The target is ribosome-binding factor A from Enterobacterales: MVDYLYRQLKIANELKRQISNILQQNISDPRINKFITVTDLLILKDLSFAKIFIMLPYKEEISNNLKETIHYLNNTTGYIRYILKKRILLHNIPKLIFYPDFSLERGRYISNIIKNILKKNM

The starting binder is a 118-residue nanobody: EVKLVESGGGLVQPGGSLRLSCAASGFTFSSYDMGWYRQTPGKQRDLVADIMIGDFEIYGDSVKGRFTISRDNTKNTVYLQMNSLKPEDTAVYYCAAFRPRSRVFDYWGQGTQVTVSS

In silico complex, binder last:
Amino acid sequence: MVDYLYRQLKIANELKRQISNILQQNISDPRINKFITVTDLLILKDLSFAKIFIMLPYKEEISNNLKETIHYLNNTTGYIRYILKKRILLHNIPKLIFYPDFSLERGRYISNIIKNILKKNM
Amino acid sequence: EVKLVESGGGLVQPGGSLRLSCAASGFTFSSYDMGWYRQTPGKQRDLVADIMIGDFEIYGDSVKGRFTISRDNTKNTVYLQMNSLKPEDTAVYYCAAFRPRSRVFDYWGQGTQVTVSS
Repeated sequence: MVDYLYRQLKIANELKRQISNILQQNISDPRINKFITVTDLLILKDLSFAKIFIMLPYKEEISNNLKETIHYLNNTTGYIRYILKKRILLHNIPKLIFYPDFSLERGRYISNIIKNILKKNM
Repeated sequence: EVKLVESGGGLVQPGGSLRLSCAASGFTFSSYDMGWYRQTPGKQRDLVADIMIGDFEIYGDSVKGRFTISRDNTKNTVYLQMNSLKPEDTAVYYCAAFRPRSRVFDYWGQGTQVTVSS
């Protein structure tokens, strides 16, 4: 059990490293912001697919660029898996699905609510 | 205890519609991302749709434009409206819950069978 979880985490970390590199160096489409940050990668136990969470610099998140980037990346997963197949010693590369990481947006929303409450009590 | 209970599956003609429901209990529903996944015999599980906190929706390529995911936080329920069904949509459909930023883990329901055939 422990060895199984350790192996799964090692695979997830290696995928995260390689996908981050691919997004920076192997995707030359101008629709892709080169400052994409892979914040987390979750992989199913059977390695059937991986959820990849990304965020953009604050400026890009405001204008729906994150949603457009997610849509674009989810249409390029075949190419990304092709590159991964050459770099990672896995029998089968999992399916890839890109998701937005809303952690910063959620934190800013909560902070603004608190600021508004404090202003009214002043 | 966490429970996810799917309902609404069945036999339907090509071109027909079904609405799946997943009733959730045992966790704070509004703090979880929810999804629908499907599996056919001999194949790995595949994404149908996710609905994240904040109502951001992601769909699998083969169901875009035909399926709609939604959630009702007051009823702790997630739904999948399936329109224009094809024989290729035949599968066991699973409800799933996952926490944002947790590397561990998905709660899964037992699944409901959807069969699209003449």

The site centres on the target's beta sheet, where Leu42, Phe49, Phe53, Ile97 and Tyr99 offer nonpolar surface among the charges of Asp40, Lys51 and Lys95. Nearby helices and loops complete it. Residues are numbered sequentially along each chain, without an antibody numbering scheme.

The nanobody engages this surface with its framework and two of its binding loops, CDR2 and CDR3. In the framework, Tyr37 and Leu47 rest against target Phe49 and Ile97, while Asp46 pairs with target Lys95. CDR2 covers the area around target Tyr99, and CDR3 reaches toward target Asp40 and Leu9.

All structures and effects here come from a model that predicts structure, so real binding may differ. Each variant is compared with the baseline, the best design up to that point.

## Variant 1: F105K and D106S

Together, the CDR3 substitutions F105K and D106S are predicted to leave binding about the same. Neither Phe105 nor the lysine replacing it holds a lasting contact with the target, and Ser106 gives up only the aspartate's light touch on target Leu44. Little is lost or gained, and the starting design remains the baseline.

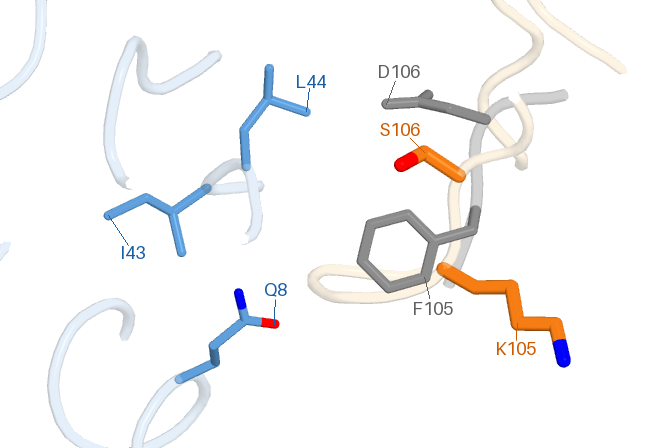
F105K and D106S near target Gln8, Ile43 and Leu44, with old side chains in gray, new ones in orange and target residues in blue. Throughout, dashed lines are the polar contacts of just the one model drawn; only those that persist from model to model count as bonds in the text.

## Variant 2: D50E, I58N and S102D

The variant with D50E, I58N and S102D is expected to be a weaker binder. Glu50 keeps the aspartate's salt bridge to target Lys51 and hydrogen bond to target Tyr99, but Asn58 only grazes that tyrosine, where Ile58 sits snugly. Binder position 102 stays marginal. Elsewhere, binder Met52 loses target Pro100 and binder Phe56 loses target Lys67, so a looser CDR2 fit may outweigh some new CDR3 contacts.

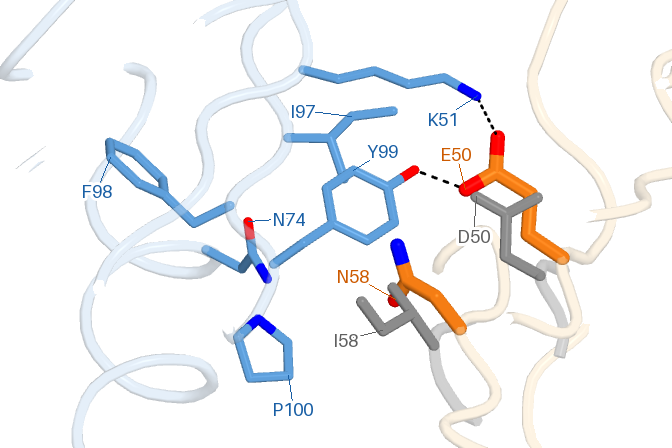
D50E and I58N beside target Lys51, Ile97 and Tyr99.

## Variant 3: D50F and R101Q

Combining D50F with R101Q is predicted to weaken binding greatly. Both remove a charge used in a salt bridge: binder Asp50 pairs with target Lys51, and binder Arg101 with target Asp101. The variant cannot be placed reliably on the target, so its contacts are unknown and the missing charges are only a plausible cause.

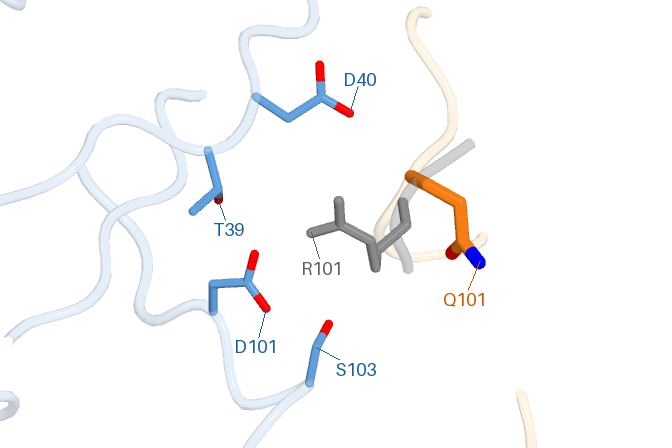
R101Q overlaid on the baseline's pose, near target Asp40, Asp101 and Ser103.

## Variant 4: D50Y and S102M

A much weaker binder is expected from D50Y and S102M, and no dependable binding arrangement emerges. In the baseline, binder Ser102 merely brushes target Leu42, whereas Asp50 is closely engaged with target Lys51 and Tyr99. That makes the bulky, uncharged ring at position 50 the likelier problem.

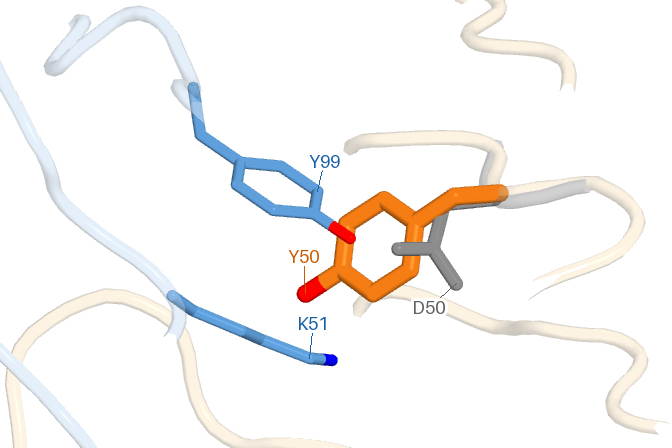
D50Y superimposed on the baseline's pose, with target Lys51 and Tyr99.

## Variant 5: I58R and R101F

With I58R and R101F, binding is predicted to weaken sharply, and the nanobody's placement becomes uncertain. Arginine brings a long, charged side chain to the spot where binder Ile58 meets target Tyr99, while phenylalanine cannot form the salt bridge to target Asp101. Either change could contribute.

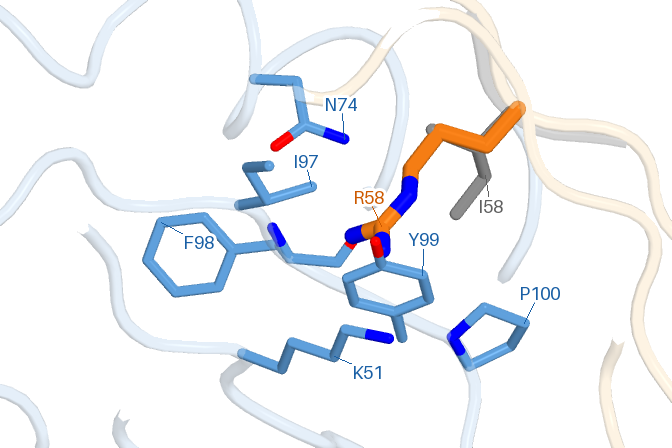
I58R overlaid on the baseline's pose, near target Lys51, Ile97 and Tyr99.

## Variant 6: M52V, F56Y and R101H

M52V, F56Y and R101H give a binder expected to be about as strong as the baseline. The shorter Val52 keeps target Tyr99 but loses target Pro100, and Tyr56 keeps the phenylalanine's partners except target Phe102. His101 trades the arginine's salt bridge for hydrogen bonds to target Asp40 and Ser103. Gains and losses seem to cancel, and none of these substitutions is carried forward.

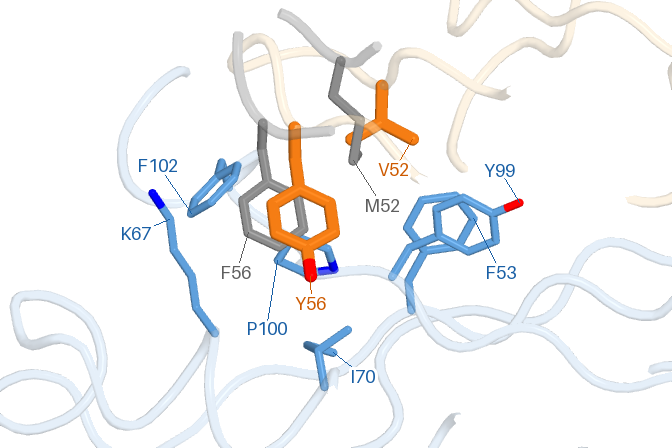
M52V and F56Y among target Lys67, Ile70, Tyr99, Pro100 and Phe102.

## Variant 7: F56L, P100V and R101G

Introducing F56L, P100V and R101G is predicted to weaken binding. The ring of binder Phe56 spans target Lys67, Ile70, Pro100 and Phe102, while leucine reaches only the proline. In CDR3, Val100 loses the contact with target Arg106, and Gly101 offers a backbone hydrogen bond to target Asp40 in place of the salt bridge. Reduced surface coverage is a reasonable explanation.

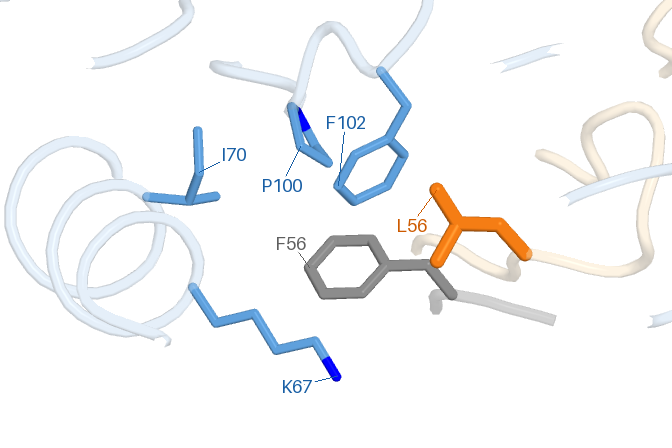
F56L facing target Lys67, Ile70, Pro100 and Phe102.

## Variant 8: D50W and R103K

The pair D50W and R103K is expected to make a weaker binder. The nanobody shifts, and Trp50 only skims target Tyr99, with neither the aspartate's hydrogen bond nor its salt bridge. Lys103 leaves the arginine's partners, including target Asn13 and Asp40, for target Leu42 and the backbone of target Lys45. These new contacts apparently fail to compensate.

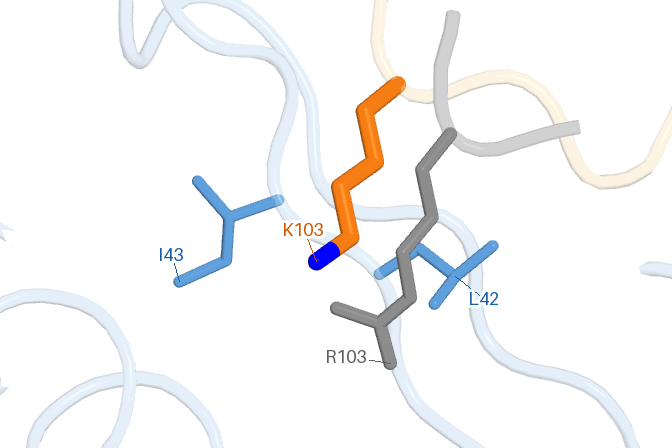
R103K near target Leu42 and Ile43, with the baseline overlaid on the new pose.

## Variant 9: D33M and R99D

Making D33M and R99D together is predicted to strengthen binding. In CDR1, Asp33 hardly reaches target Arg106, but Met33 lies against target Lys51, Phe53 and Tyr99. A flexible, nonpolar side chain suits those two rings and the lysine's hydrocarbon stem.

Binder position 99 goes from no lasting contact to a faint one with target Leu42. Farther along CDR3, Val104, Phe105 and Asp106 gain contacts, while Arg101 loses its salt bridge. Methionine offers the more direct explanation, though Asp99 may help reshape the loop. Both enter the baseline.

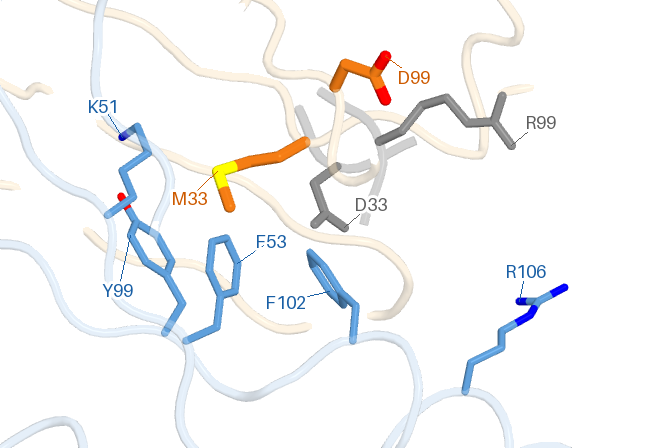
D33M and R99D with target Lys51, Phe53, Tyr99 and Arg106.

## Variant 10: F98D and V104T

A weaker binder is expected when F98D and V104T are added. Binder Phe98 nestles against target Leu42, Leu44 and Lys51, whereas aspartate makes only a salt bridge to the lysine. Thr104 loses the valine's contacts with target Leu5, Gln8 and Leu9 on the helix. The new charge pair seems too little to replace two nonpolar patches.

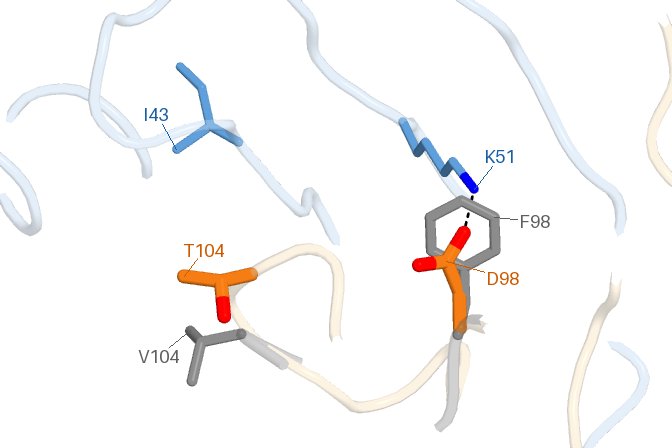
F98D and V104T near target Ile43 and Lys51, with the baseline superimposed on the new pose.

## Variant 11: D50Y, I58P and D99E

D50Y, I58P and D99E are together predicted to weaken binding severely, leaving no trustworthy placement. Tyr50 again removes the charge facing target Lys51. Proline replaces an isoleucine that contacts target Ile97 and Tyr99, and may also distort the binder's backbone. Glu99 is a milder change at a marginal contact, but the three effects cannot be separated.

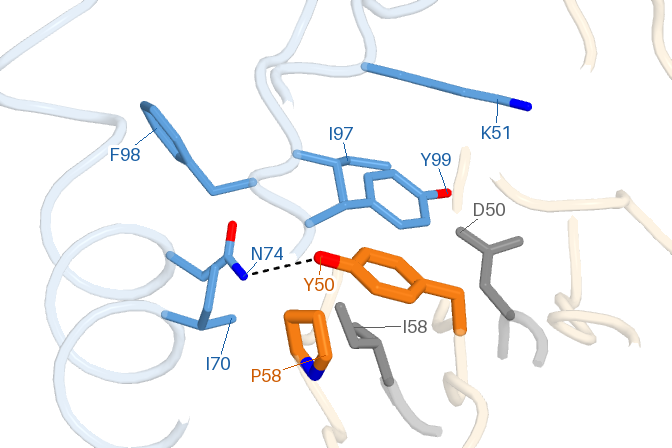
D50Y and I58P beside target Lys51, Ile97 and Tyr99.

## Variant 12: D50K and M52F

The nanobody carrying D50K and M52F is expected to be a far weaker binder. Its position on the target is unresolved, so the clues come from the baseline. Lys50 would put a positive charge opposite target Lys51, and a rigid Phe52 might crowd the space that methionine fills against target Phe53, Tyr99 and Pro100.

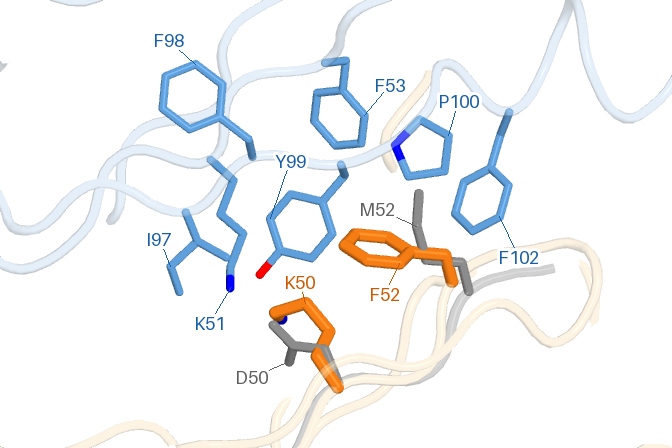
D50K and M52F overlaid on the baseline's pose, near target Lys51, Phe53, Tyr99 and Pro100.

## Variant 13: I53L and I58T

In CDR2, I53L and I58T are predicted to strengthen binding. Leu53 settles against target Arg106 and Tyr109, where isoleucine only grazes the arginine, and binder Ser30 and Met52 gain contacts with target Arg106 and Glu105, respectively. Thr58 touches target Ile97 and Tyr99 more lightly than isoleucine does. The added contacts may offset this, though neither substitution is tested alone. Both join the baseline.

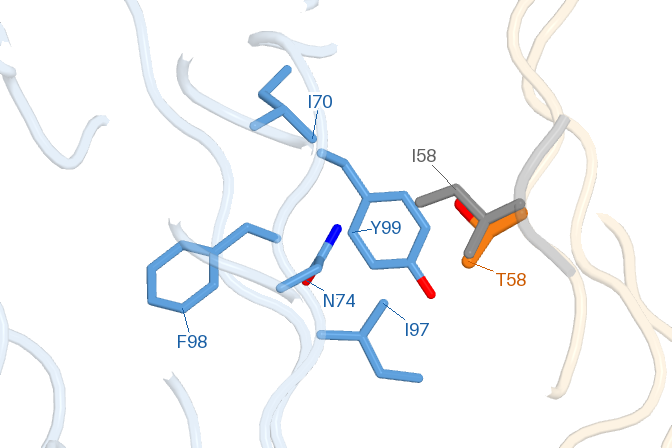
I58T near target Asn74, Ile97 and Tyr99.

## Variant 14: L53I and R103F

Pairing the reversal L53I with R103F is predicted to weaken binding. Ile53 lets go of target Arg106 and Tyr109, and the recent gains at binder Ser30 and Met52 vanish. Phe103 rests on target Asp40 and Leu42, giving up the arginine's salt bridge to that aspartate and its hydrogen bonds to target Asn13 and Ile43. Here the ring's contacts seem insufficient to cover the combined losses.

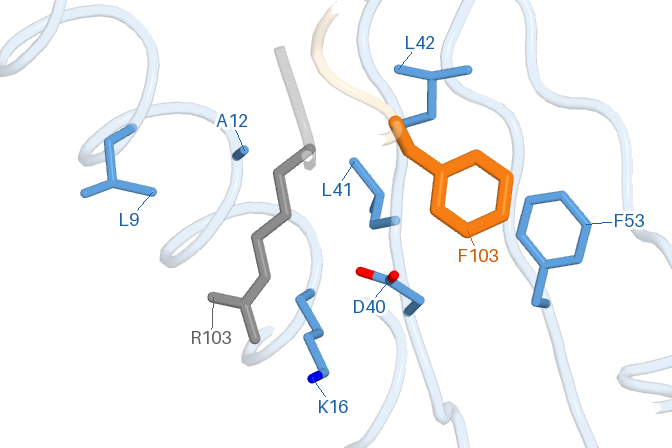
R103F among target Leu9, Lys16, Asp40, Leu42 and Phe53.

## Variant 15: Y32L and D106Y

Y32L with D106Y is expected to produce a much weaker binder. Binder Asp106 lies against target Leu44 and Lys45 and forms backbone-mediated hydrogen bonds with the lysine. Tyrosine keeps only the leucine contact, and the nanobody shifts. Leu32 loses just a glancing touch on target Phe102. The lost hydrogen bonds may matter most, which would fit the tolerance of serine in variant 1, whose baseline lacks them.

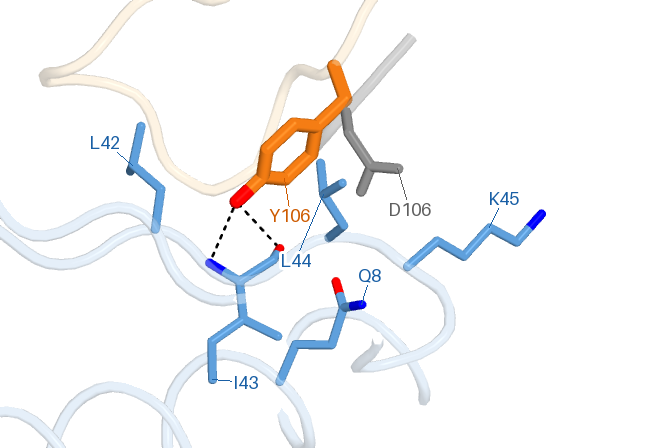
D106Y next to target Gln8, Leu44 and Lys45.

## Variant 16: L53P, P100L and R103F

The combination of L53P, P100L and R103F is predicted to strengthen binding. The nanobody repositions, and Phe103 exchanges the arginine's polar contacts for a seat against target Asp40, Leu42 and Phe53. Leu100 keeps the proline's contact with target Phe53 but loses target Phe102, while Pro53 leaves target Arg106 and Tyr109 altogether.

Variant 14 also has Phe103 and a disengaged position 53, yet goes the other way. Only here does the ring reach target Phe53, suggesting that the accompanying substitutions let a nonpolar cluster form around it. All three pass into the baseline.

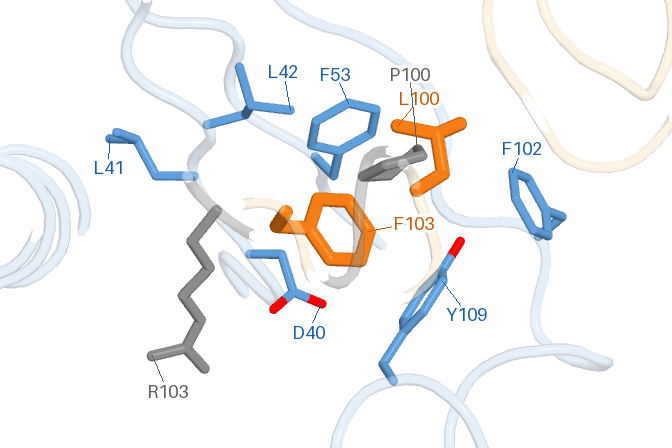
P100L and R103F near target Asp40, Leu42, Phe53 and Phe102, with the previous baseline overlaid on the new pose.

## Variant 17: L100V and R101Q

Predicted binding is essentially unchanged by L100V and R101Q. Valine meets target Phe53 as leucine does, suggesting that either nonpolar side chain serves. Neither arginine nor glutamine at binder position 101 holds on to the target in this arrangement. The baseline is kept.

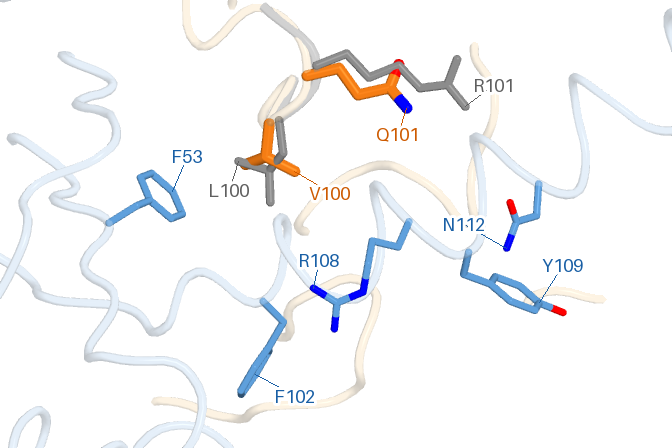
L100V and R101Q with target Phe53, Phe102 and Tyr109.

## The final design

The best design overall is variant 16: EVKLVESGGGLVQPGGSLRLSCAASGFTFSSYMMGWYRQTPGKQRDLVADIMPGDFETYGDSVKGRFTISRDNTKNTVYLQMNSLKPEDTAVYYCAAFDLRSFVFDYWGQGTQVTVSS

It differs from the start by D33M, I53P, I58T, R99D, P100L and R103F. It is expected to be a far stronger binder, and its interface is predicted with confidence.

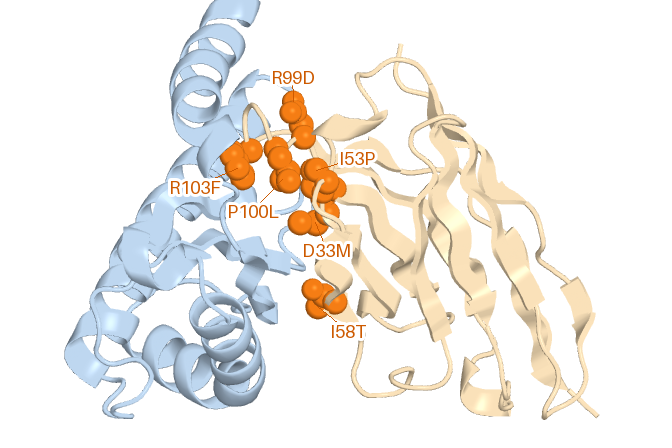
The whole final complex, with the target in pale blue, the binder in pale orange and side chains that differ from the start as orange spheres.

## What this target wants from a binder

The predictions favor broad nonpolar coverage of the target's sheet. Binder Met33 and Met52 fit against target Phe53 and Tyr99, and leucine or valine at position 100 joins Phe103 around target Phe53. Phe103 is favored only in combination, here with Pro53 and Leu100. Toward the edges, the preferred designs keep an aromatic ring at 56 for target Lys67, Ile70 and Pro100, another at 98 for target Leu42 and Leu44, and valine at 104 for the target helix. Framework Tyr37, Leu47 and Trp108 extend this coverage.

A few polar contacts accompany it. Binder Asp50 engages target Lys51 and Tyr99, Asp46 pairs with target Lys95, and Asp106 hydrogen-bonds with target Lys45. Binder positions 53 and 101 need no direct contact in the final arrangement.

The clearest thing to avoid is replacing binder Asp50, especially with a bulky or positive side chain. Every variant that changes it is predicted to bind more weakly, although each also carries other substitutions. With the same caveat, the predictions argue against shrinking the side chain at 56, putting arginine or proline at 58, making 98 and 104 polar, or trading the hydrogen bonds at 106 for a large ring.